Side-chain replacements in a minibinder against citrate lyase acyl carrier protein

The target is an archaeal citrate lyase acyl carrier protein.

Target sequence: MPDEKLVKEGVAGTDKKMDLIVTIFPGKGGIEVEVEGKDVEFFGEDIKRVTAETLKEMGIENAKVKIVERSPLDFTIRARVRAAALRAMGVEE

Starting minibinder sequence: SNLTEEEKAEVEAIKGKLKRAFVRLMKKFADADEFFREFAKSLLKMIEKRLEKGISKEIIIDLLEEYREDVDPAMQEVLDAFIEILQ

Predicted complex (target, then binder):
Amino acid sequence: MPDEKLVKEGVAGTDKKMDLIVTIFPGKGGIEVEVEGKDVEFFGEDIKRVTAETLKEMGIENAKVKIVERSPLDFTIRARVRAAALRAMGVEE
Amino acid sequence: SNLTEEEKAEVEAIKGKLKRAFVRLMKKFADADEFFREFAKSLLKMIEKRLEKGISKEIIIDLLEEYREDVDPAMQEVLDAFIEILQ
Repeated sequence: MPDEKLVKEGVAGTDKKMDLIVTIFPGKGGIEVEVEGKDVEFFGEDIKRVTAETLKEMGIENAKVKIVERSPLDFTIRARVRAAALRAMGVEE
Repeated sequence: SNLTEEEKAEVEAIKGKLKRAFVRLMKKFADADEFFREFAKSLLKMIEKRLEKGISKEIIIDLLEEYREDVDPAMQEVLDAFIEILQ
């Protein structure tokens, strides 16, 4: 487990329009992302992809992620995922 | 695929107009921070993806109007330029 950076649950974002709530947990066996929300039918896979890419850029290879979304832009997804991940790493509140 | 060749040509024409407006806006707001540039770029991509999937311009406009309510005036100008092109 040399890649395990996550030590606790981390949460970021809001339930407001154009936003998302991201909850990140320590995980095993890769990055697993569950997405619910307004755009999930058409863009759920895009949201999962942006989430996984953001975590990998941070050096996180294993995580469980739950997302409740209300039509976020990609940059909003990246920002909330990054904040939640930092909190899950114990380095940010 | 759901789009005819004529519909694909229309989408490409609209995308061209959106990209030209985006370039103009980035030049107009050249001193803006990275957050503004990422917002505008993400917005452009969001519109393009919806057009490519055949989502109607009316639905896209409604979403842009929702975004407009919660952003600053420079970002509102970006949204208004894109809405005008879609109308």

Nothing here is measured in a laboratory: the structures are computed, and so is the effect of every change.

The first step replaces Glu38→Asp in the binder's second helix, and the predicted effect is neutral. Glu38 rests against the target's Phe75 and forms a salt bridge with its Arg78. Aspartate keeps the charge but is one methylene shorter, so it misses the arginine and only grazes the ring. Neither contact appears essential, and the starting design remains the current lead.

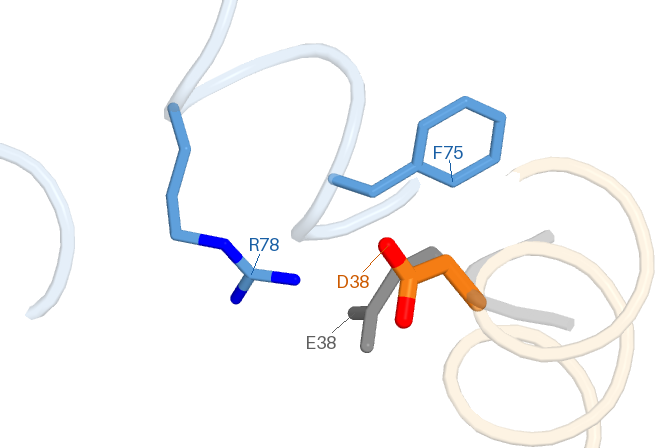
Glu38→Asp beside target Phe75 and Arg78, with the old side chain in gray, the new one in orange and target residues in blue. Dashes in these pictures mark polar contacts in a single prediction; the description keeps to bonds found in a majority of the models.

Glu69→Met, in the binder's third helix, scores level with the current lead. The glutamate pairs with Lys17 in a target loop, whereas methionine finds no lasting partner. The binder's Asp70 also pairs with that lysine in the starting design, which may make one bridge dispensable. Glu69 stays.

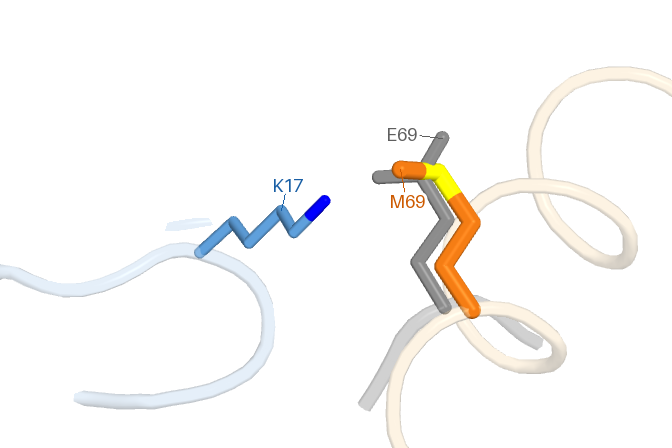
Glu69→Met near target Lys17.

In the binder loop between these helices, Ile55→Glu is expected to leave affinity about the same. Isoleucine lies against target Phe43, while glutamate leans on the adjacent Phe42. The binder's Met46 and Lys49 take up contact with Phe43 as its Lys53 lets go, and Lys49 loses a salt bridge to target Asp74. These shifts seem to cancel, and the replacement is not kept.

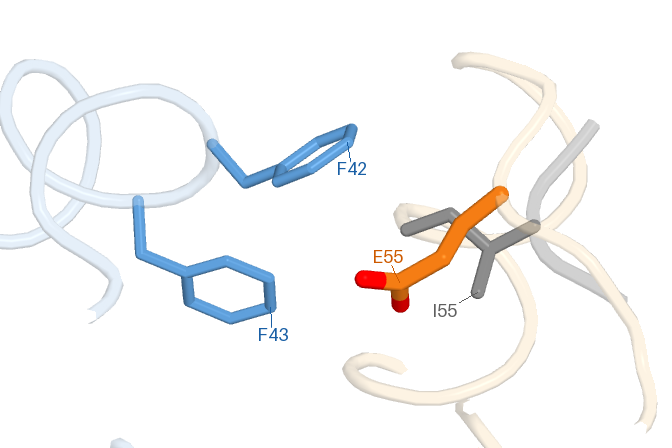
Ile55→Glu with target Phe42 and Phe43.

Phe35→Met, in the binder's second helix, is predicted to stabilize the complex. Both side chains pack against target Phe75, so the contacts alone do not explain the gain. A flexible thioether chain may settle against the target's ring more easily than another rigid ring does. This variant becomes the current lead.

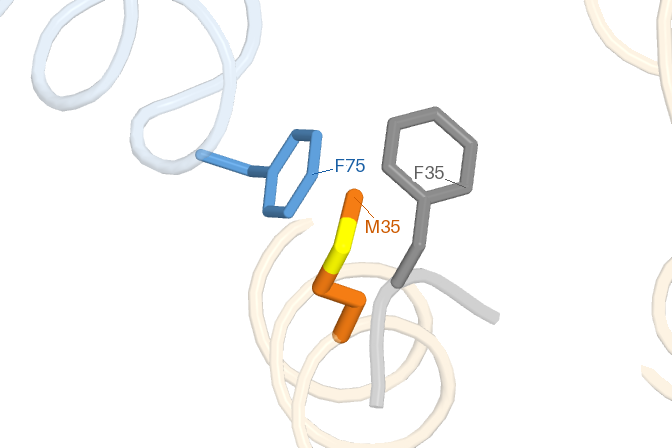
Phe35→Met against target Phe75.

One turn along the binder helix comes Phe39→Glu, and the predicted effect is strongly positive. Phenylalanine touches target Leu73 and Phe75, while glutamate touches only Phe75. Meanwhile the binder's Glu66 moves its packing from target Met18 to Lys17. Glutamate gains no salt bridge, and the size of the effect has no evident cause, although removing a bulky ring may let the helix seat better. Glu39 is carried forward with Met35.

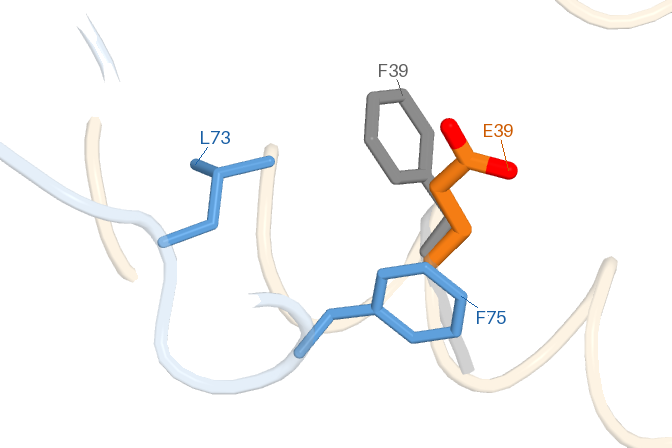
Phe39→Glu with target Leu73 and Phe75.

At the same position, Glu39→Val is expected to reduce affinity. Valine still touches target Phe75, but the binder's Ser42 stops packing on that ring and its Glu38 loses target Arg78. A new salt bridge from binder Glu66 to target Lys17 does not compensate. Being smaller than phenylalanine is evidently not the whole story: valine's branching, which suits helices poorly, may disturb its neighbors. Glu39 stays.

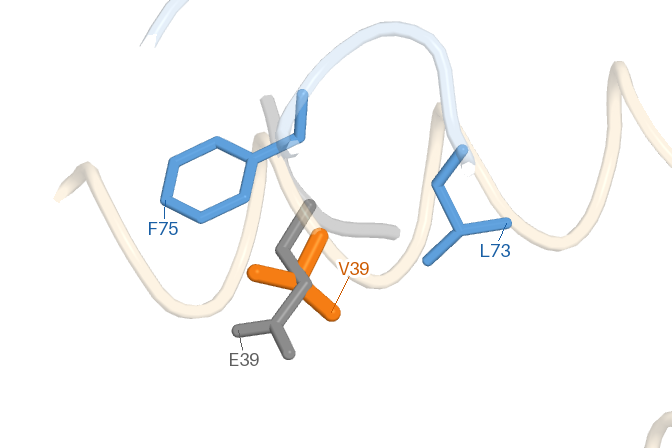
Glu39→Val with target Leu73 and Phe75.

Leu43→Lys, also in the binder's second helix, scores far below the current lead. Leucine makes a nonpolar contact with Leu73 in a target loop, and with lysine the complex has no reliable predicted arrangement. The likely difficulty is a charged group in a greasy site, where it would shed water without finding a partner. Leucine is retained.

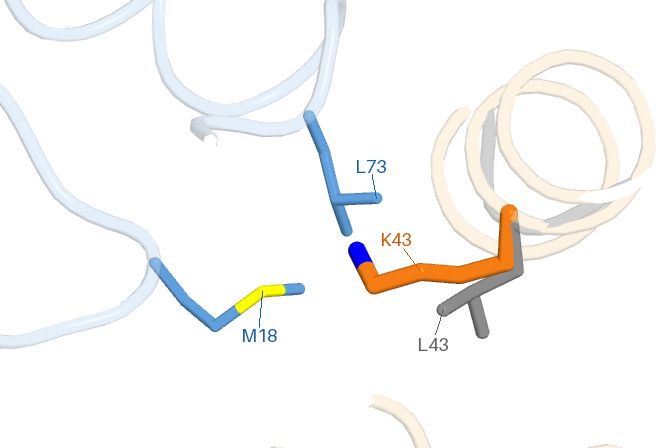
Leu43→Lys laid onto the earlier design's pose, with target Met18 and Leu73.

Next door, the binder's Ser42→Gly is predicted to destabilize the complex severely. Serine sits against target Phe75 and hydrogen bonds to its backbone, and the glycine variant cannot be placed on the target with confidence. Glycine has no hydroxyl and also tends to loosen helices, so either change could contribute. Ser42 remains.

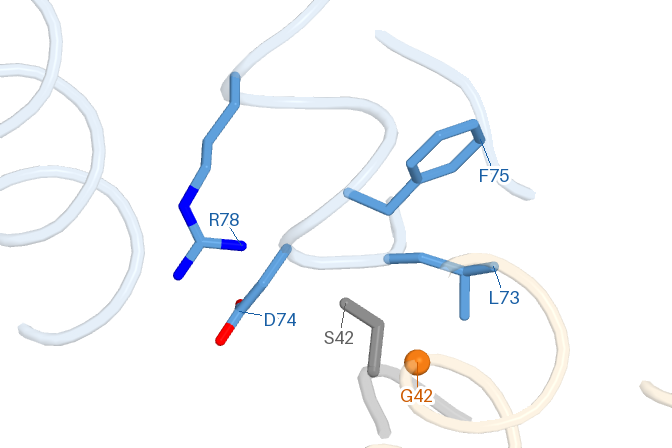
Ser42→Gly with target Leu73, Asp74, Phe75 and Arg78.

For Arg50→Ala, farther along the same binder helix, the predicted effect is strongly negative. Arginine does two jobs here, forming a salt bridge with target Asp39 and lying against target Phe43. A methyl group is too short and too nonpolar to stand in for it, which plausibly explains why no dependable pose emerges. The current lead keeps Arg50.

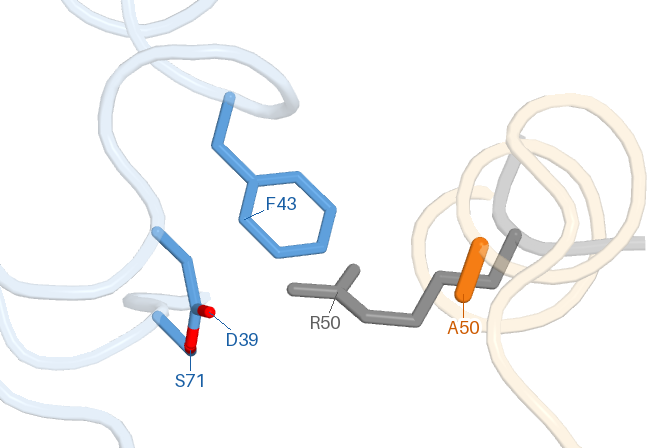
Arg50→Ala with target Asp39, Phe43 and Ser71.

The next step makes the binder replacement Glu38→Met, with no appreciable change in predicted affinity. Methionine preserves the contact with target Phe75 but gives up the salt bridge to target Arg78. Together with the aspartate variant, this suggests that the bridge is optional. The replacement is not adopted.

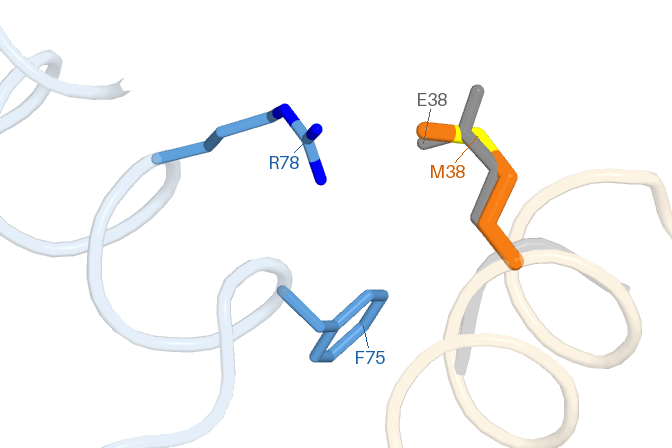
Glu38→Met with target Phe75 and Arg78.

Leu63→Ile, in the binder's third helix, is expected to reduce affinity sharply. Both isomers pack against Met18 on a target strand, but the binder's Lys53 loses target Phe42 and its Ile55 loses target Phe43, while its Glu66 gains a salt bridge to target Lys17. Moving the branch closer to the backbone may shift the helices enough to loosen their hold on the aromatic pair. Leu63 stays.

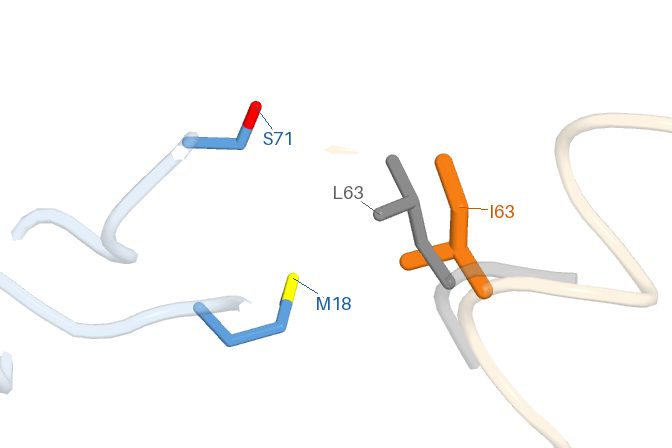
Leu63→Ile with target Met18 and Ser71.

With Met46→Phe in the binder's second helix, the design scores above the current lead. Methionine reaches only target Leu73, whereas phenylalanine keeps that contact and adds target Met18, Ser71 and Pro72. The broad ring appears to fill space between the target's strand and loop, burying more nonpolar surface. Phe46 joins Met35 and Glu39 in the current lead.

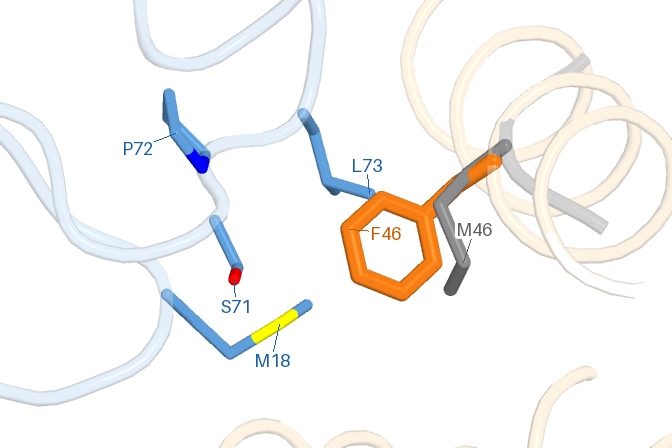
Met46→Phe with target Met18, Ser71, Pro72 and Leu73.

Replacing that binder residue again, Phe46→Ser, is predicted to destabilize the complex greatly. The ring spans target Met18, Ser71, Pro72 and Leu73, and with serine the binder's placement becomes uncertain. The order of phenylalanine, then methionine, then serine fits a site that rewards hydrophobic bulk. Phe46 is kept.

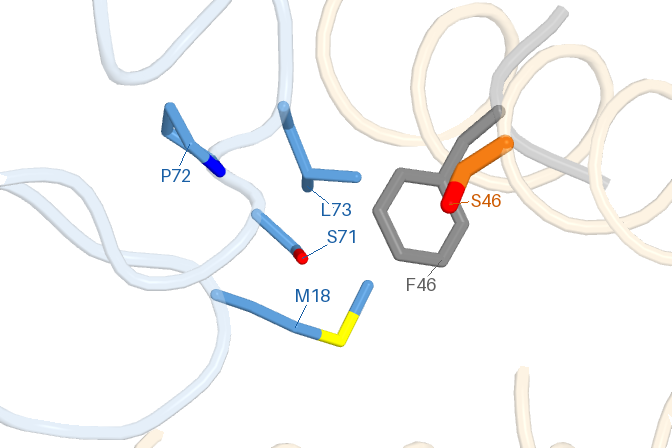
Phe46→Ser with target Met18, Ser71, Pro72 and Leu73.

The binder replacement Arg50→Leu scores far below the current lead. Leucine still packs on target Phe43 but cannot pair with target Asp39. Elsewhere, binder Glu38 loses target Arg78, binder Lys53 leaves Phe43, and binder Phe46 trades target Pro72 for Phe43, while binder Glu66 gains a salt bridge to target Lys17. Taken with the alanine result, this suggests that packing alone is insufficient and that arginine's charge and reach help hold the helix in register. Arg50 stays.

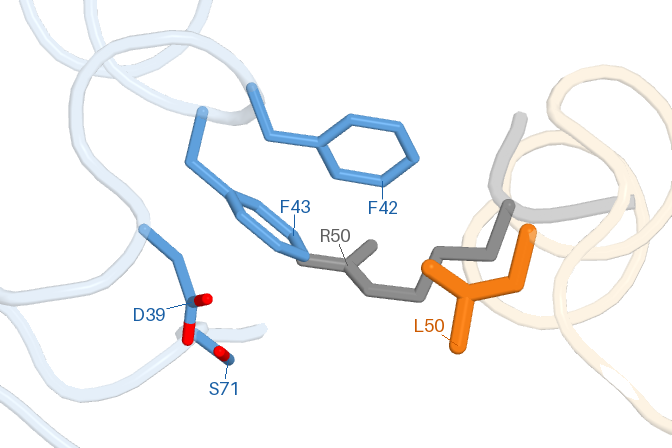
Arg50→Leu with target Asp39, Phe42, Phe43 and Ser71.

The predicted effect of the binder's Ser42→Arg is strongly negative. In the current lead, serine nestles against target Leu73 and Phe75 and hydrogen bonds to the Phe75 backbone. The arginine variant yields no trustworthy model of the complex, probably because so long a side chain has no room. Since glycine also fares badly, the site seems to need both small size and a hydrogen bond. Serine is retained.

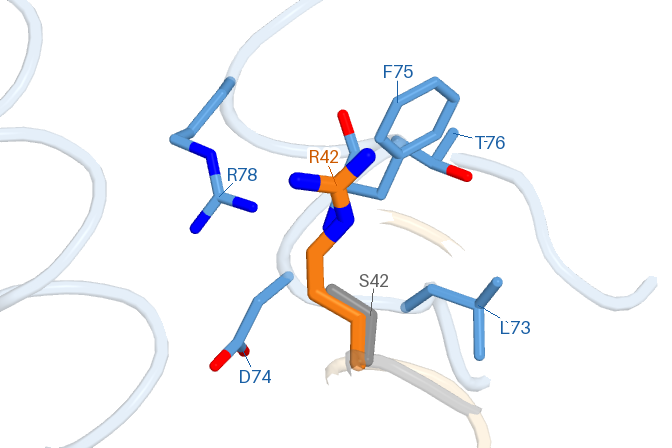
Ser42→Arg laid onto the earlier design's pose, with target Leu73, Asp74, Phe75, Thr76 and Arg78.

Lys49→Arg, in the binder's second helix, is expected to make little difference to affinity. Lysine packs on target Phe43 and pairs with target Asp46. Arginine keeps the packing and pairs with target Asp74 instead, but also comes near the like charge of the target's own Arg49. One salt bridge is exchanged for another with no apparent net benefit, and lysine stays.

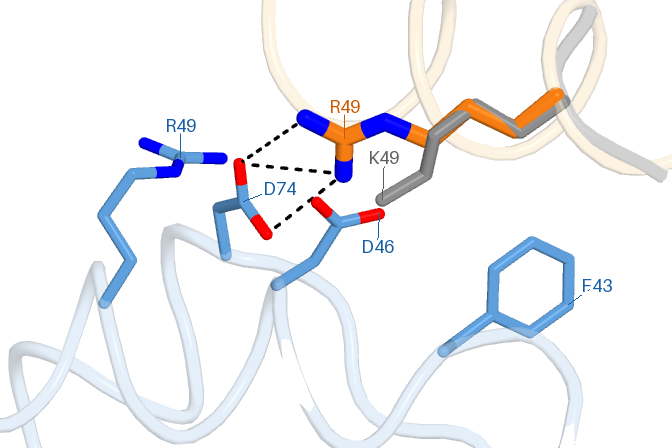
Lys49→Arg with the target's Phe43, Asp46, Arg49 and Asp74.

Asp62→Glu, in the binder's third helix, scores on a par with the current lead. Either acid forms a salt bridge with target Lys17, whose flexible side chain can presumably accommodate the difference in length. Asp62 remains.

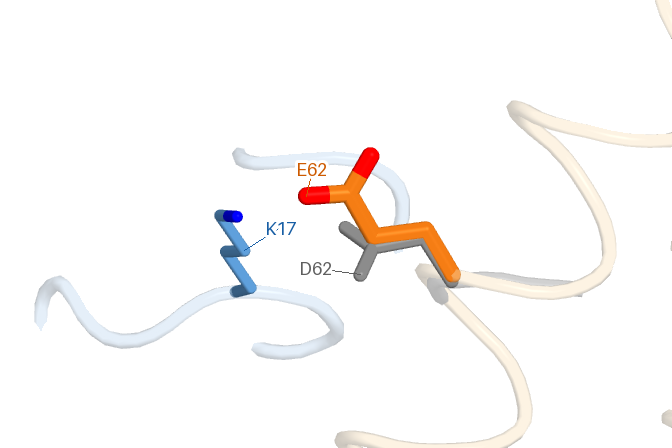
Asp62→Glu with target Lys17.

The best design overall carries Phe35→Met, Phe39→Glu and Met46→Phe. It scores far above the starting design, and its interface is predicted with confidence.

Final minibinder sequence: SNLTEEEKAEVEAIKGKLKRAFVRLMKKFADADEMFREEAKSLLKFIEKRLEKGISKEIIIDLLEEYREDVDPAMQEVLDAFIEILQ

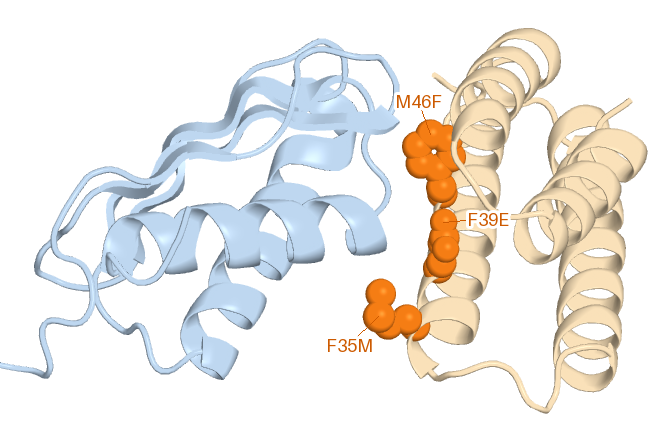
The whole final complex, with the target in pale blue, the binder in pale orange and the side chains that differ from the start as orange spheres.

The predictions favor a binder that closely covers the target's nonpolar surface around Met18, Pro72 and Leu73. A large hydrophobic side chain at binder position 46, phenylalanine being the best tried, is flanked there by leucines at 43 and 63. A small polar residue at 46, a lysine at 43 and even the isomer isoleucine at 63 are all to be avoided.

Two polar anchors accompany this packing in the models. Binder position 42 favors serine, small enough to approach the backbone of target Phe75 and able to hydrogen bond to it, over either glycine or arginine. Position 50 favors arginine, which engages both target Asp39 and Phe43, over shorter nonpolar residues. Against the ring of target Phe75, the predictions prefer flexible, unbranched side chains, methionine at binder position 35 and glutamate at 39, to aromatic ones, and valine at 39 also falls short of glutamate.

Binder positions 38, 49, 55, 62 and 69 tolerate the replacements tried, and altering their salt bridges or packing brings no predicted gain. What the predictions favor most is a close fit on the target's hydrophobic patch, with the serine and arginine anchors left intact.